# Changing a nanobody against dihydroorotase

The target is dihydroorotase from Aquimarina.

Target sequence: MKKILIFALLSFFIAKGHGNTSNAQDPIEVGDILVIGKPSAQQYQHIHFPKTNFIIKKGGIPNYKSLIGERVIVTEVAQDKEGNRKITLKREDGRKFFNSISRVKINLEKALENKEVVLVR

Starting nanobody, numbered sequentially: QVQLVESGGGLVQPGGSLRLSCAASGFTLSNYVVGWYRQAPGKQRELVARFKKSGRILYADSVKGRFTISGDNAKNTVYLQMNSLKPEDTAVYYCNALRSGSGDDGDFPDYWGQGTQVTVSS

Here is the predicted structure of the unmutated complex.
């Protein structure tokens, strides 16, 4: 709010047909970026990666910790009947997780709380 | 055929400007999450600017205030206006269209362009 009133270039937003720049308080939505953090236990508890046998059957390598620090994009935001947000992620570079599947679901609130993902803002 | 085609790259002096275009054919670009990426030699591809579903825009910190992403739905095209260019902006610039949803990418619904070279001479 205050920054818009200060700029002499208000037309910057209107004249070019652009959307507004994101801010940190915005709800998580499709197009947001997260970073995969460390698993909160021996395995990820809140990111629903495929099981080891599925990955191997697809010819992949189940090296879950190799994803630490990797950027992912939110592709869907949904709520279950209990109000928990389930979001779908894909890798920013377009590669499959473990050469096996392109998208995974996470429990958003739990994954953030336990730092299995971190929001990039 | 379905494709994205970037254009508008070139050689420019530091402090100069360029406008990149990304035109889609075979699909409606406004139904996708669209962004610009760049890759310098020997470096990883990095995000430059991305539309989010709400129409809000995520910019990389390194380009905020200098670059502007915009779109023209009638032309099925997204643009990147690059001002105050620096040598570190030298890279191949790619546009990307990401399909929303939870379905697997078995048919490669994400689209990438071929890239357009931007060179900022010292």
């Amino acid at each position: 709010m205050k920054k818009i009133l200060i700029f002499a270039l208000l037309s910057f937003f209107i004249a070019k047909g652009h959307g507004n720049t994101s801010n940190a308080q915005d709800p998580i939505e499709v197009g947001d970026i997260l970073v995969i953090g460390k698993p909160s236990a021996q395995q990820y508890q809140h990111i629903h990666f495929p099981k080891t046998n599925f990955i191997i059957k697809k010819g992949g390598i189940p090296n879950y910790k190799s994803l630490i620090g990797e950027r992912v994009i939110v592709t869907e935001v949904a709520q279950d009947k209990e109000g928990n947000r389930k979001i779908t992620l894909k890798r920013e570079d377009g590669r499959k997780f473990f050469n096996s599947i392109s998208r995974v679901k996470i429990n958003l609130e739990k994954a953030l709380e336990n730092k299995e993902v971190v929001l990039v803002r | 055929q379905v494709q994205l085609v970037e254009s508008g790259g070139g050689l420019v002096q530091p402090g100069g400007s360029l406008r990149l275009s990304c035109a889609a054919s075979g699909f409606t670009l406004s139904n996708y999450v669209v962004g610009w990426y760049r890759q310098a030699p020997g470096k990883q591809r990095e995000l430059v600017a991305r539309f989010k579903k709400s129409g809000r825009i995520l910019y990389a910190d390194s380009v905020k205030g200098r670059f502007t992403i915009s779109g023209d739905n009638a032309k099925n095209t997204v643009y990147l206006q690059m001002n105050s260019l620096k040598p570190e902006d030298t890279a191949v610039y790619y546009c990307n269209a990401l399909r929303s949803g939870s379905g697997d990418d078995g048919d490669f619904p994400d689209y990438w362009g071929q890239g357009t070279q931007v060179t900022v001479s010292s």

All structures and outcomes here are computed predictions, untested by experiment.

## Round 1: valine 33 to tyrosine, phenylalanine 108 to tyrosine

Binder Val33, in CDR1, grazes target Val30 and Gly31, while Phe108, in CDR3, has no steady contact. What do two tyrosines do?

Prediction: The variant scores above the starting design, and both changes carry forward. Tyr33 rests against target Val30, and Tyr108 brushes target Ile4. Better coverage of the hydrophobic valine may help, though neither change is tested alone.

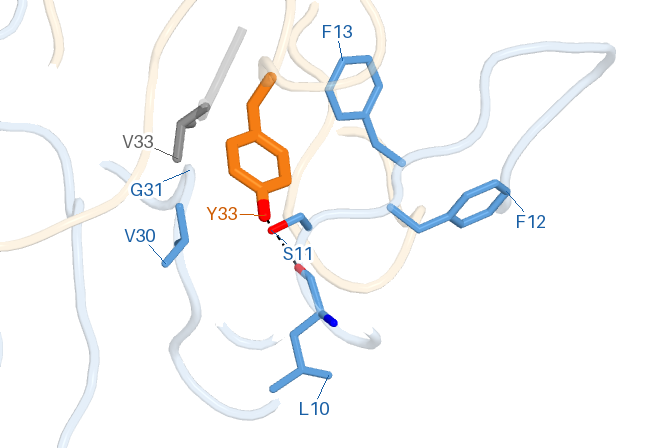
Valine 33 to tyrosine, with the old side chain gray, the new one orange and target residues, including Val30 and Gly31, blue. Throughout, dashed lines are the polar contacts of just the one model drawn; the discussion ignores those that don't recur across predictions.

## Round 2: lysine 52 to valine, glycine 55 to leucine

In CDR2, Lys52 forms salt bridges with target Glu29 and Asp32 and a hydrogen bond with Ser22. Binder Gly55 skims target Gly19 and Asn20. How do hydrophobic replacements fare?

Prediction: They score below the best design so far and are dropped. The pose shifts, Val52 lies against target Gly31 and Asp32, and Leu55 finds no steady partner. Losing a positive charge beside two acids probably contributes.

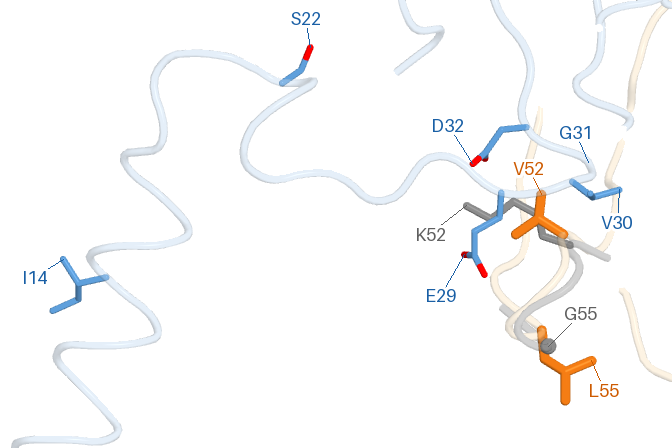
Lysine 52 to valine and glycine 55 to leucine, with target Ser22, Glu29 and Asp32.

## Round 3: phenylalanine 51 to leucine, aspartate 110 to asparagine

Phe51, in CDR2, leans on target Phe13 and Ile14. Asp110, in CDR3, forms a salt bridge with target Lys90. What follows when ring and charge both go?

Prediction: The pair scores far below the best design so far and is discarded. No reliable pose emerges, so contacts cannot show which loss matters.

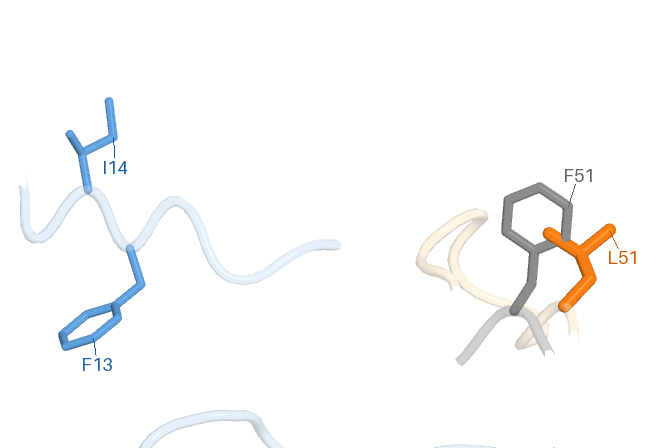
Phenylalanine 51 to leucine, with target Phe13 and Ile14.

## Round 4: arginine 50 to serine

Arg50, in CDR2, lies against target Gly31 and Ile73. How does a short polar side chain compare?

Prediction: Serine scores far below the best design so far, so arginine stays. The variant cannot be placed with confidence. Arginine's long side chain probably supplies packing that serine cannot reach far enough to replace.

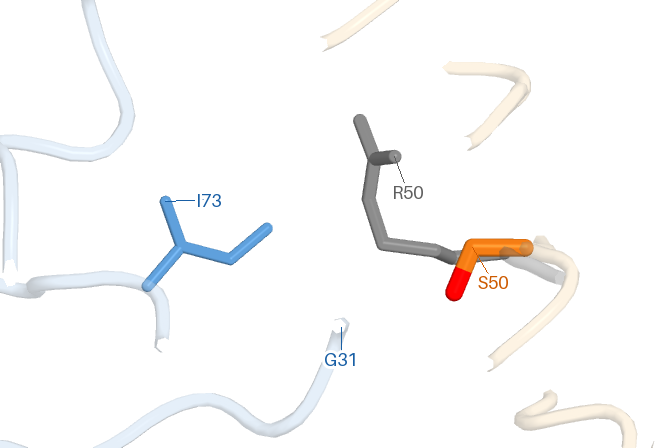
Arginine 50 to serine, overlaid on the earlier pose, with target Gly31 and Ile73.

## Round 5: lysine 52 to asparagine, tyrosine 108 to tryptophan

Binder Lys52 pairs with target Glu29 and Asp32, while binder Tyr108 brushes target Ile4. What do a neutral amide and a larger ring bring?

Prediction: Together they score below the best design so far, and neither is kept. In a shifted pose, Asn52 hydrogen-bonds to target Asp32, and Trp108 has no steady contact. That bond may be a poor substitute for salt bridges.

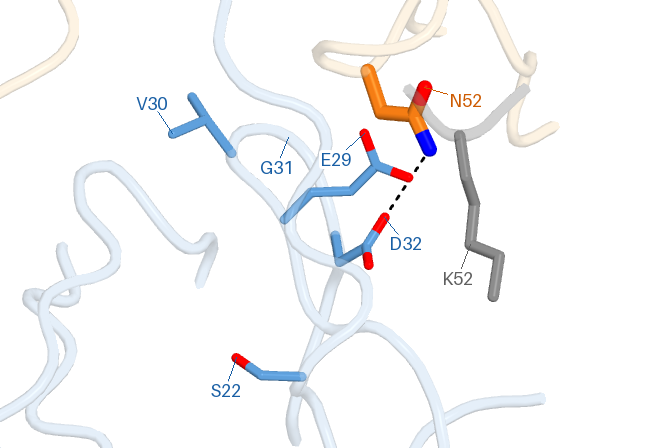
Lysine 52 to asparagine, with target Ser22, Glu29 and Asp32.

## Round 6: lysine 53 to glutamate, aspartate 104 to serine

Lys53, in CDR2, touches target Leu10 and Val30, and its backbone hydrogen-bonds to Glu29 and Val30. Asp104, in CDR3, has no steady partner. What comes of reversing one charge and removing the other?

Prediction: This design scores below the best so far and is set aside. Glu53 keeps the backbone bonds but sits near target Glu29, suggesting repulsion. The pose also shifts, and binder Asp105 loses its salt bridges to target Lys90 and Arg103.

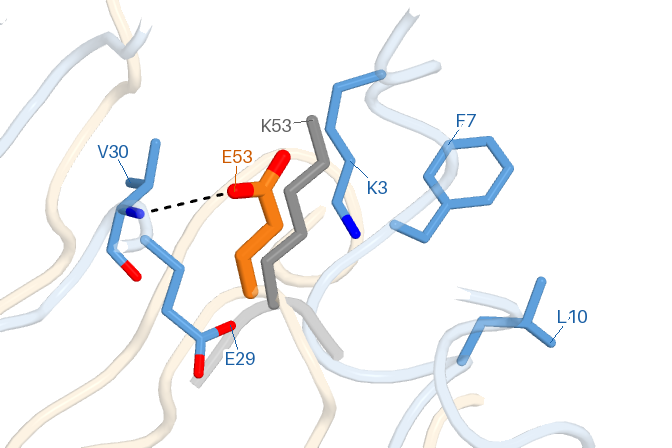
Lysine 53 to glutamate, with target Leu10, Glu29 and Val30.

## Round 7: asparagine 31 to aspartate

Asn31, in CDR1, makes no steady contact. What does a negative charge do here?

Prediction: It scores about level with the best design so far and is not adopted. Asp31 also lacks a partner. The pose shifts and binder Asp105 again loses its salt bridges, which suggests they matter little.

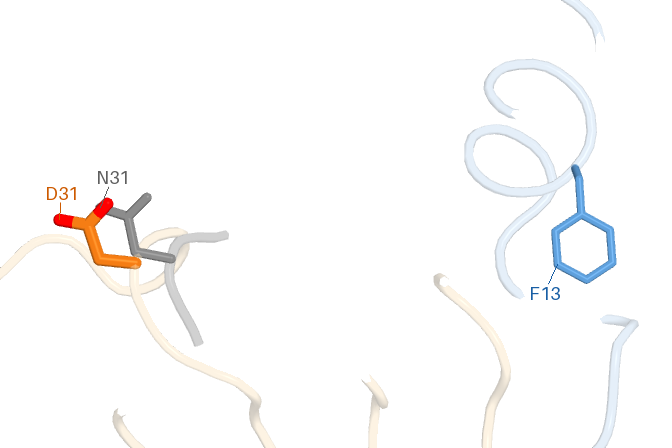
Asparagine 31 to aspartate, with target Phe13.

## Round 8: glycine 55 to proline, aspartate 110 to glycine

Binder Gly55 skims target Gly19 and Asn20, and binder Asp110 pairs with target Lys90. What happens when one site stiffens and the other loosens?

Prediction: The variant scores far below the best design so far and is dropped, with no dependable pose. Proline may distort CDR2, and glycine cannot form the salt bridge; either could be responsible.

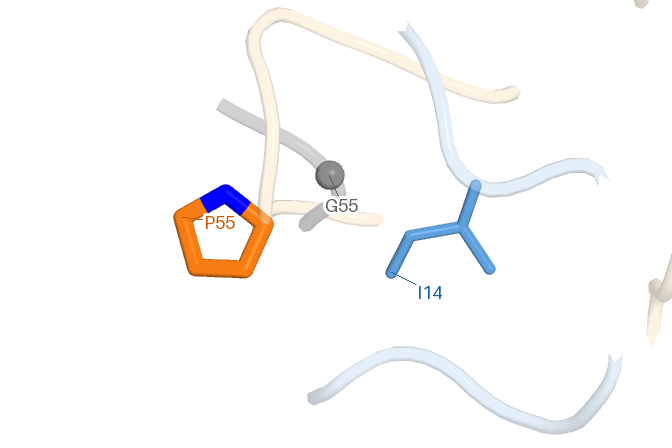
Glycine 55 to proline, overlaid on the earlier pose, with target Ile14.

## Round 9: isoleucine 57 to serine

Ile57, in CDR2, rests on target Gly19 and makes backbone hydrogen bonds with Asn20 and Ser22. Does its side chain matter?

Prediction: Serine scores below the best design so far, so isoleucine remains. Ser57 keeps the backbone pairing and touches target Asn20, but loses the Gly19 contact and an additional bond to Ser22. Isoleucine's branched bulk may steady this stretch.

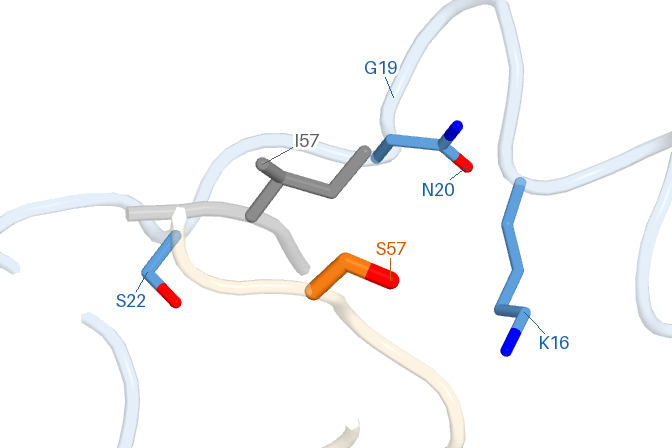
Isoleucine 57 to serine, with target Gly19, Asn20 and Ser22.

## Round 10: tyrosine 33 to tryptophan, arginine 50 to tyrosine

Binder Tyr33 covers target Val30, and binder Arg50 meets target Gly31 and Ile73. How does more aromatic bulk fare?

Prediction: It scores far below the best design so far, and both changes are discarded. Crowding or the loss of arginine's reach could be the cause, but the pose is too uncertain to tell.

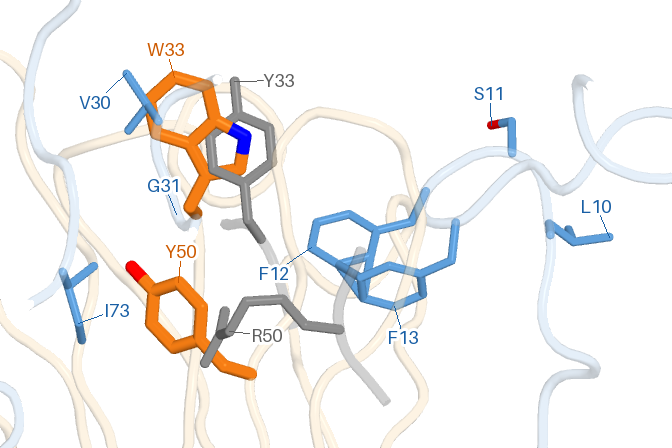
Tyrosine 33 to tryptophan and arginine 50 to tyrosine, with target Val30, Gly31 and Ile73.

## Round 11: arginine 50 to asparagine, tyrosine 59 to threonine

In CDR2, Arg50 contacts target Gly31 and Ile73, while Tyr59 contacts target Thr21. What do smaller polar residues do?

Prediction: They score below the best design so far and are not retained. Asn50 hydrogen-bonds to the backbone of target Gly31 but leaves Ile73, and binder Thr59 has no steady contact. The new bond might explain why the drop is milder than with serine at 50.

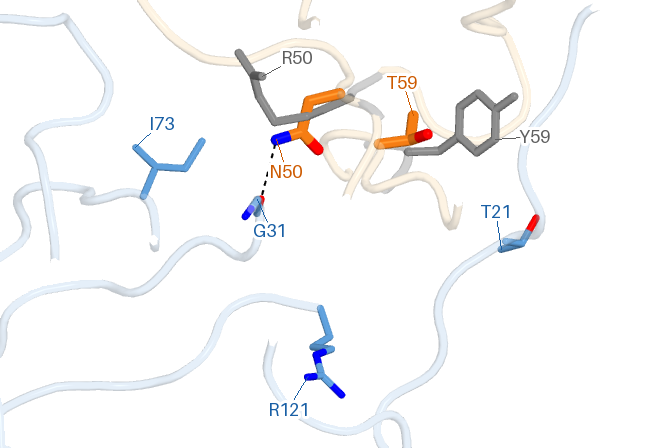
Arginine 50 to asparagine and tyrosine 59 to threonine, with target Thr21, Gly31 and Ile73.

## Round 12: glycine 55 to alanine, glycine 101 to arginine

Binder Gly55 grazes target Gly19 and Asn20. The backbone of Gly101, in CDR3, hydrogen-bonds to target Thr75 and Arg103. What if both glycines gain side chains?

Prediction: The result scores far below the best design so far, and both glycines stay. No trustworthy pose is found. Arginine might crowd the backbone pairing or repel target Arg103, although alanine could also contribute.

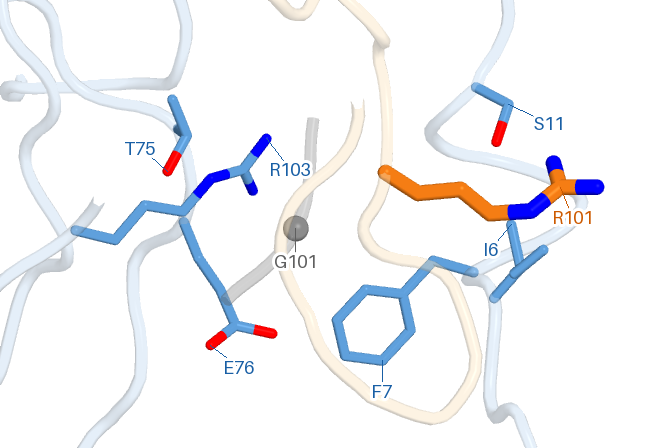
Glycine 101 to arginine, overlaid on the earlier pose, with target Thr75, Glu76 and Arg103.

## Round 13: lysine 52 to glycine

Binder Lys52 engages target Ser22, Glu29, Gly31 and Asp32. What follows from removing just this side chain?

Prediction: Glycine scores far below the best design so far, so lysine is kept. Gly52 only skims target Glu29 and Val30, the pose shifts, and binder Lys53 loses its hold on target Val30. Since the valine and asparagine variants fall less, packing probably matters alongside charge.

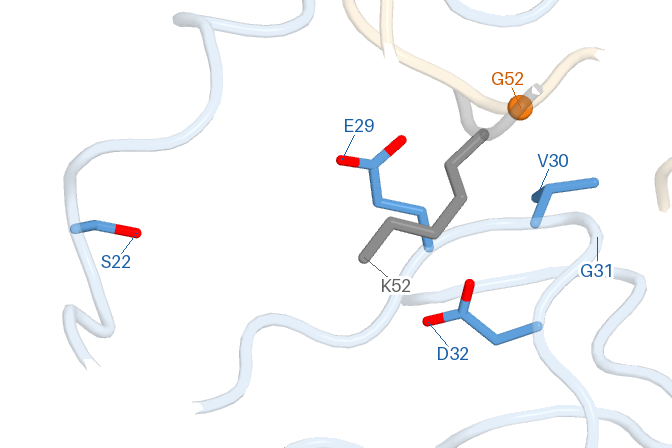
Lysine 52 to glycine, with target Ser22, Glu29 and Asp32.

## Round 14: asparagine 31 to serine, valine 34 to phenylalanine

Neither of these CDR1 residues touches the target steadily. What comes of shrinking one and enlarging the other?

Prediction: The pair scores above the best design so far, and both changes carry forward. Ser31 still has no partner, while Phe34 meets target Phe13. Aromatic packing is a plausible reason, but the two changes are not separated.

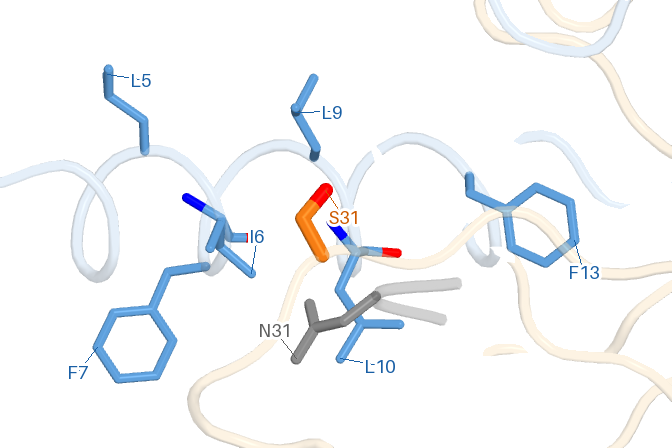
Asparagine 31 to serine, with target Leu9, Leu10 and Phe13.

## Round 15: leucine 98 to phenylalanine

Leu98, in CDR3, sits against target Ile73. How does a ring compare?

Prediction: Phenylalanine scores above the best design so far and is adopted. In a shifted pose, Phe98 reaches target Val30, Thr75 and Lys90 as well as Ile73. The broad ring likely covers their nonpolar parts more fully.

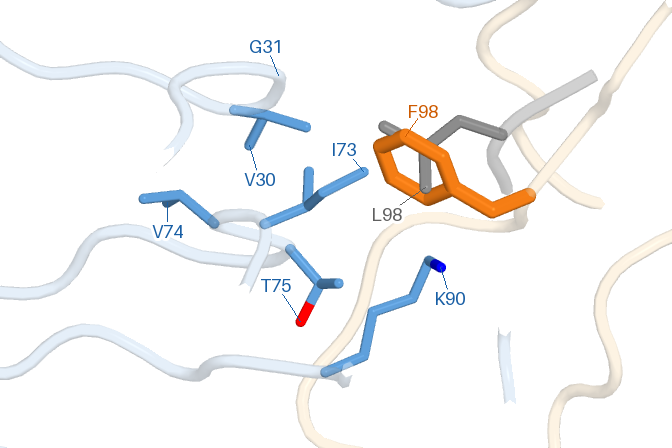
Leucine 98 to phenylalanine, with target Val30, Ile73, Thr75 and Lys90.

## Round 16: leucine 29 to serine

Leu29, in CDR1, leans on target Lys2. What does a small polar residue do there?

Prediction: It scores roughly even with the best design so far, and leucine stays. The pose shifts and Ser29 has no steady partner, so the lost contact appears dispensable.

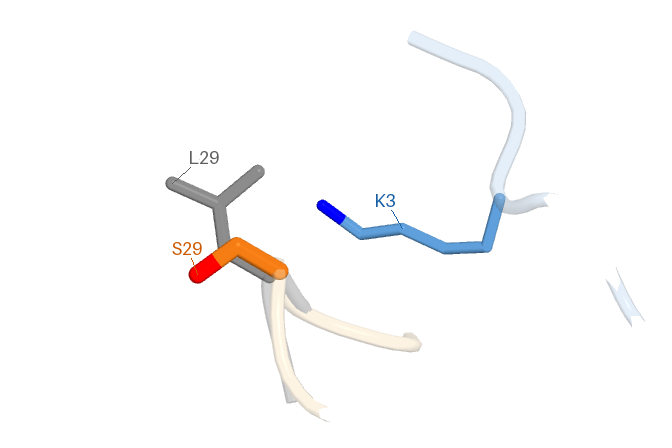
Leucine 29 to serine, with the old binder overlaid on the new pose and target Lys3 drawn.

## Round 17: phenylalanine 98 to leucine, serine 102 to alanine

Binder Phe98 spans target Val30, Ile73, Thr75 and Lys90. Ser102, also in CDR3, grazes target Glu76, Thr88, Arg103 and Lys105. What if both are trimmed?

Prediction: The variant scores below the best design so far and is dropped. Leu98 holds only target Ile73, while Ala102 keeps the same faint contacts. Together with round 15, this points to the missing ring.

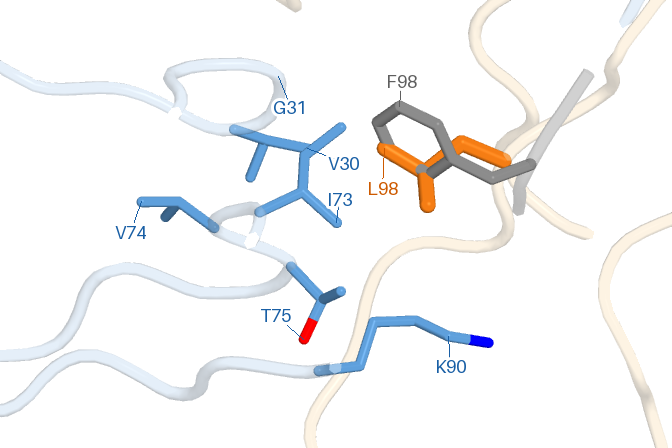
Phenylalanine 98 to leucine, with target Val30, Ile73, Thr75 and Lys90.

## Round 18: glycine 55 to threonine, phenylalanine 98 to methionine

Binder Gly55 brushes target Asn20, and binder Phe98 covers the patch around target Ile73. How do a branched residue and a flexible one fare?

Prediction: They score far below the best design so far, and neither is kept. The pose shifts, Thr55 meets target Phe13, and Met98 retains target Ile73 and Lys90 but loses Val30 and Thr75. Reduced coverage and strain in CDR2 may both contribute.

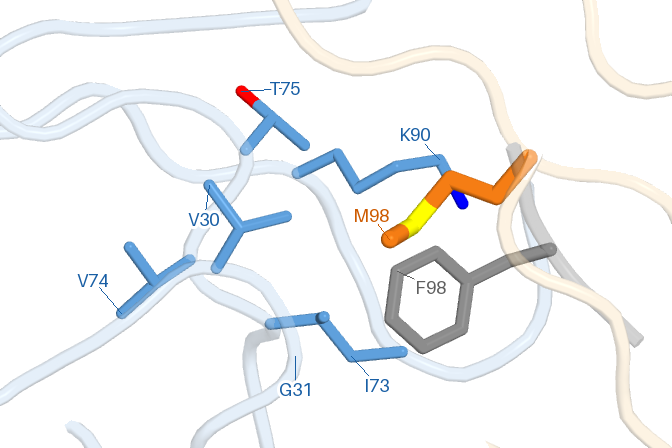
Phenylalanine 98 to methionine, with target Val30, Ile73, Thr75 and Lys90.

## The resulting design

The best design overall comes from round 15 and scores far above the start, with a confidently predicted interface. It carries asparagine 31 to serine, valine 33 to tyrosine, valine 34 to phenylalanine, leucine 98 to phenylalanine and phenylalanine 108 to tyrosine.

Final sequence: QVQLVESGGGLVQPGGSLRLSCAASGFTLSSYYFGWYRQAPGKQRELVARFKKSGRILYADSVKGRFTISGDNAKNTVYLQMNSLKPEDTAVYYCNAFRSGSGDDGDYPDYWGQGTQVTVSS

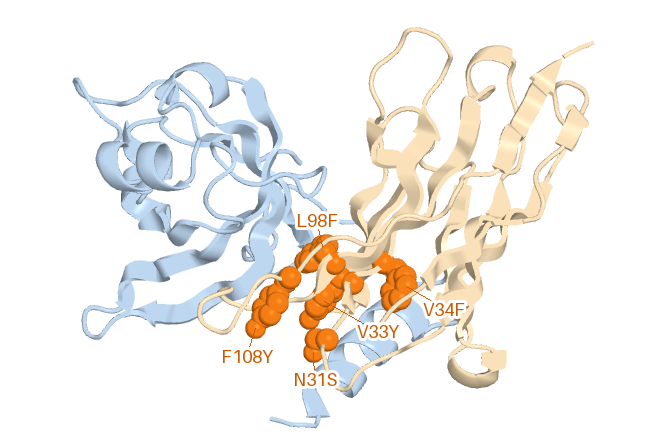
The final complex, with the target pale blue, the binder pale orange and side chains that differ from the start as orange spheres.

## What this target wants from a binder

The predictions favor a CDR2 with lysine at 52 facing target Glu29 and Asp32, a long arginine at 50 against target Ile73, and isoleucine at 57, whose backbone pairs with target Asn20 and Ser22. In CDR3, they favor phenylalanine at 98 across target Val30, Ile73, Thr75 and Lys90. A single change supports each of these preferences.

Paired changes give weaker support for binder Tyr33 on target Val30, binder Asp110 beside target Lys90, and glycines at binder positions 55 and 101. Binder Phe34 also arrives in a favorable pair, though its contact with target Phe13 is not a steady part of the final interface.

The predictions argue against shortening binder residues 50, 52 or 57 and against removing the ring at 98. More tentatively, they disfavor an acid at binder position 53, loss of the charge at 110, and side chains at 55 or 101.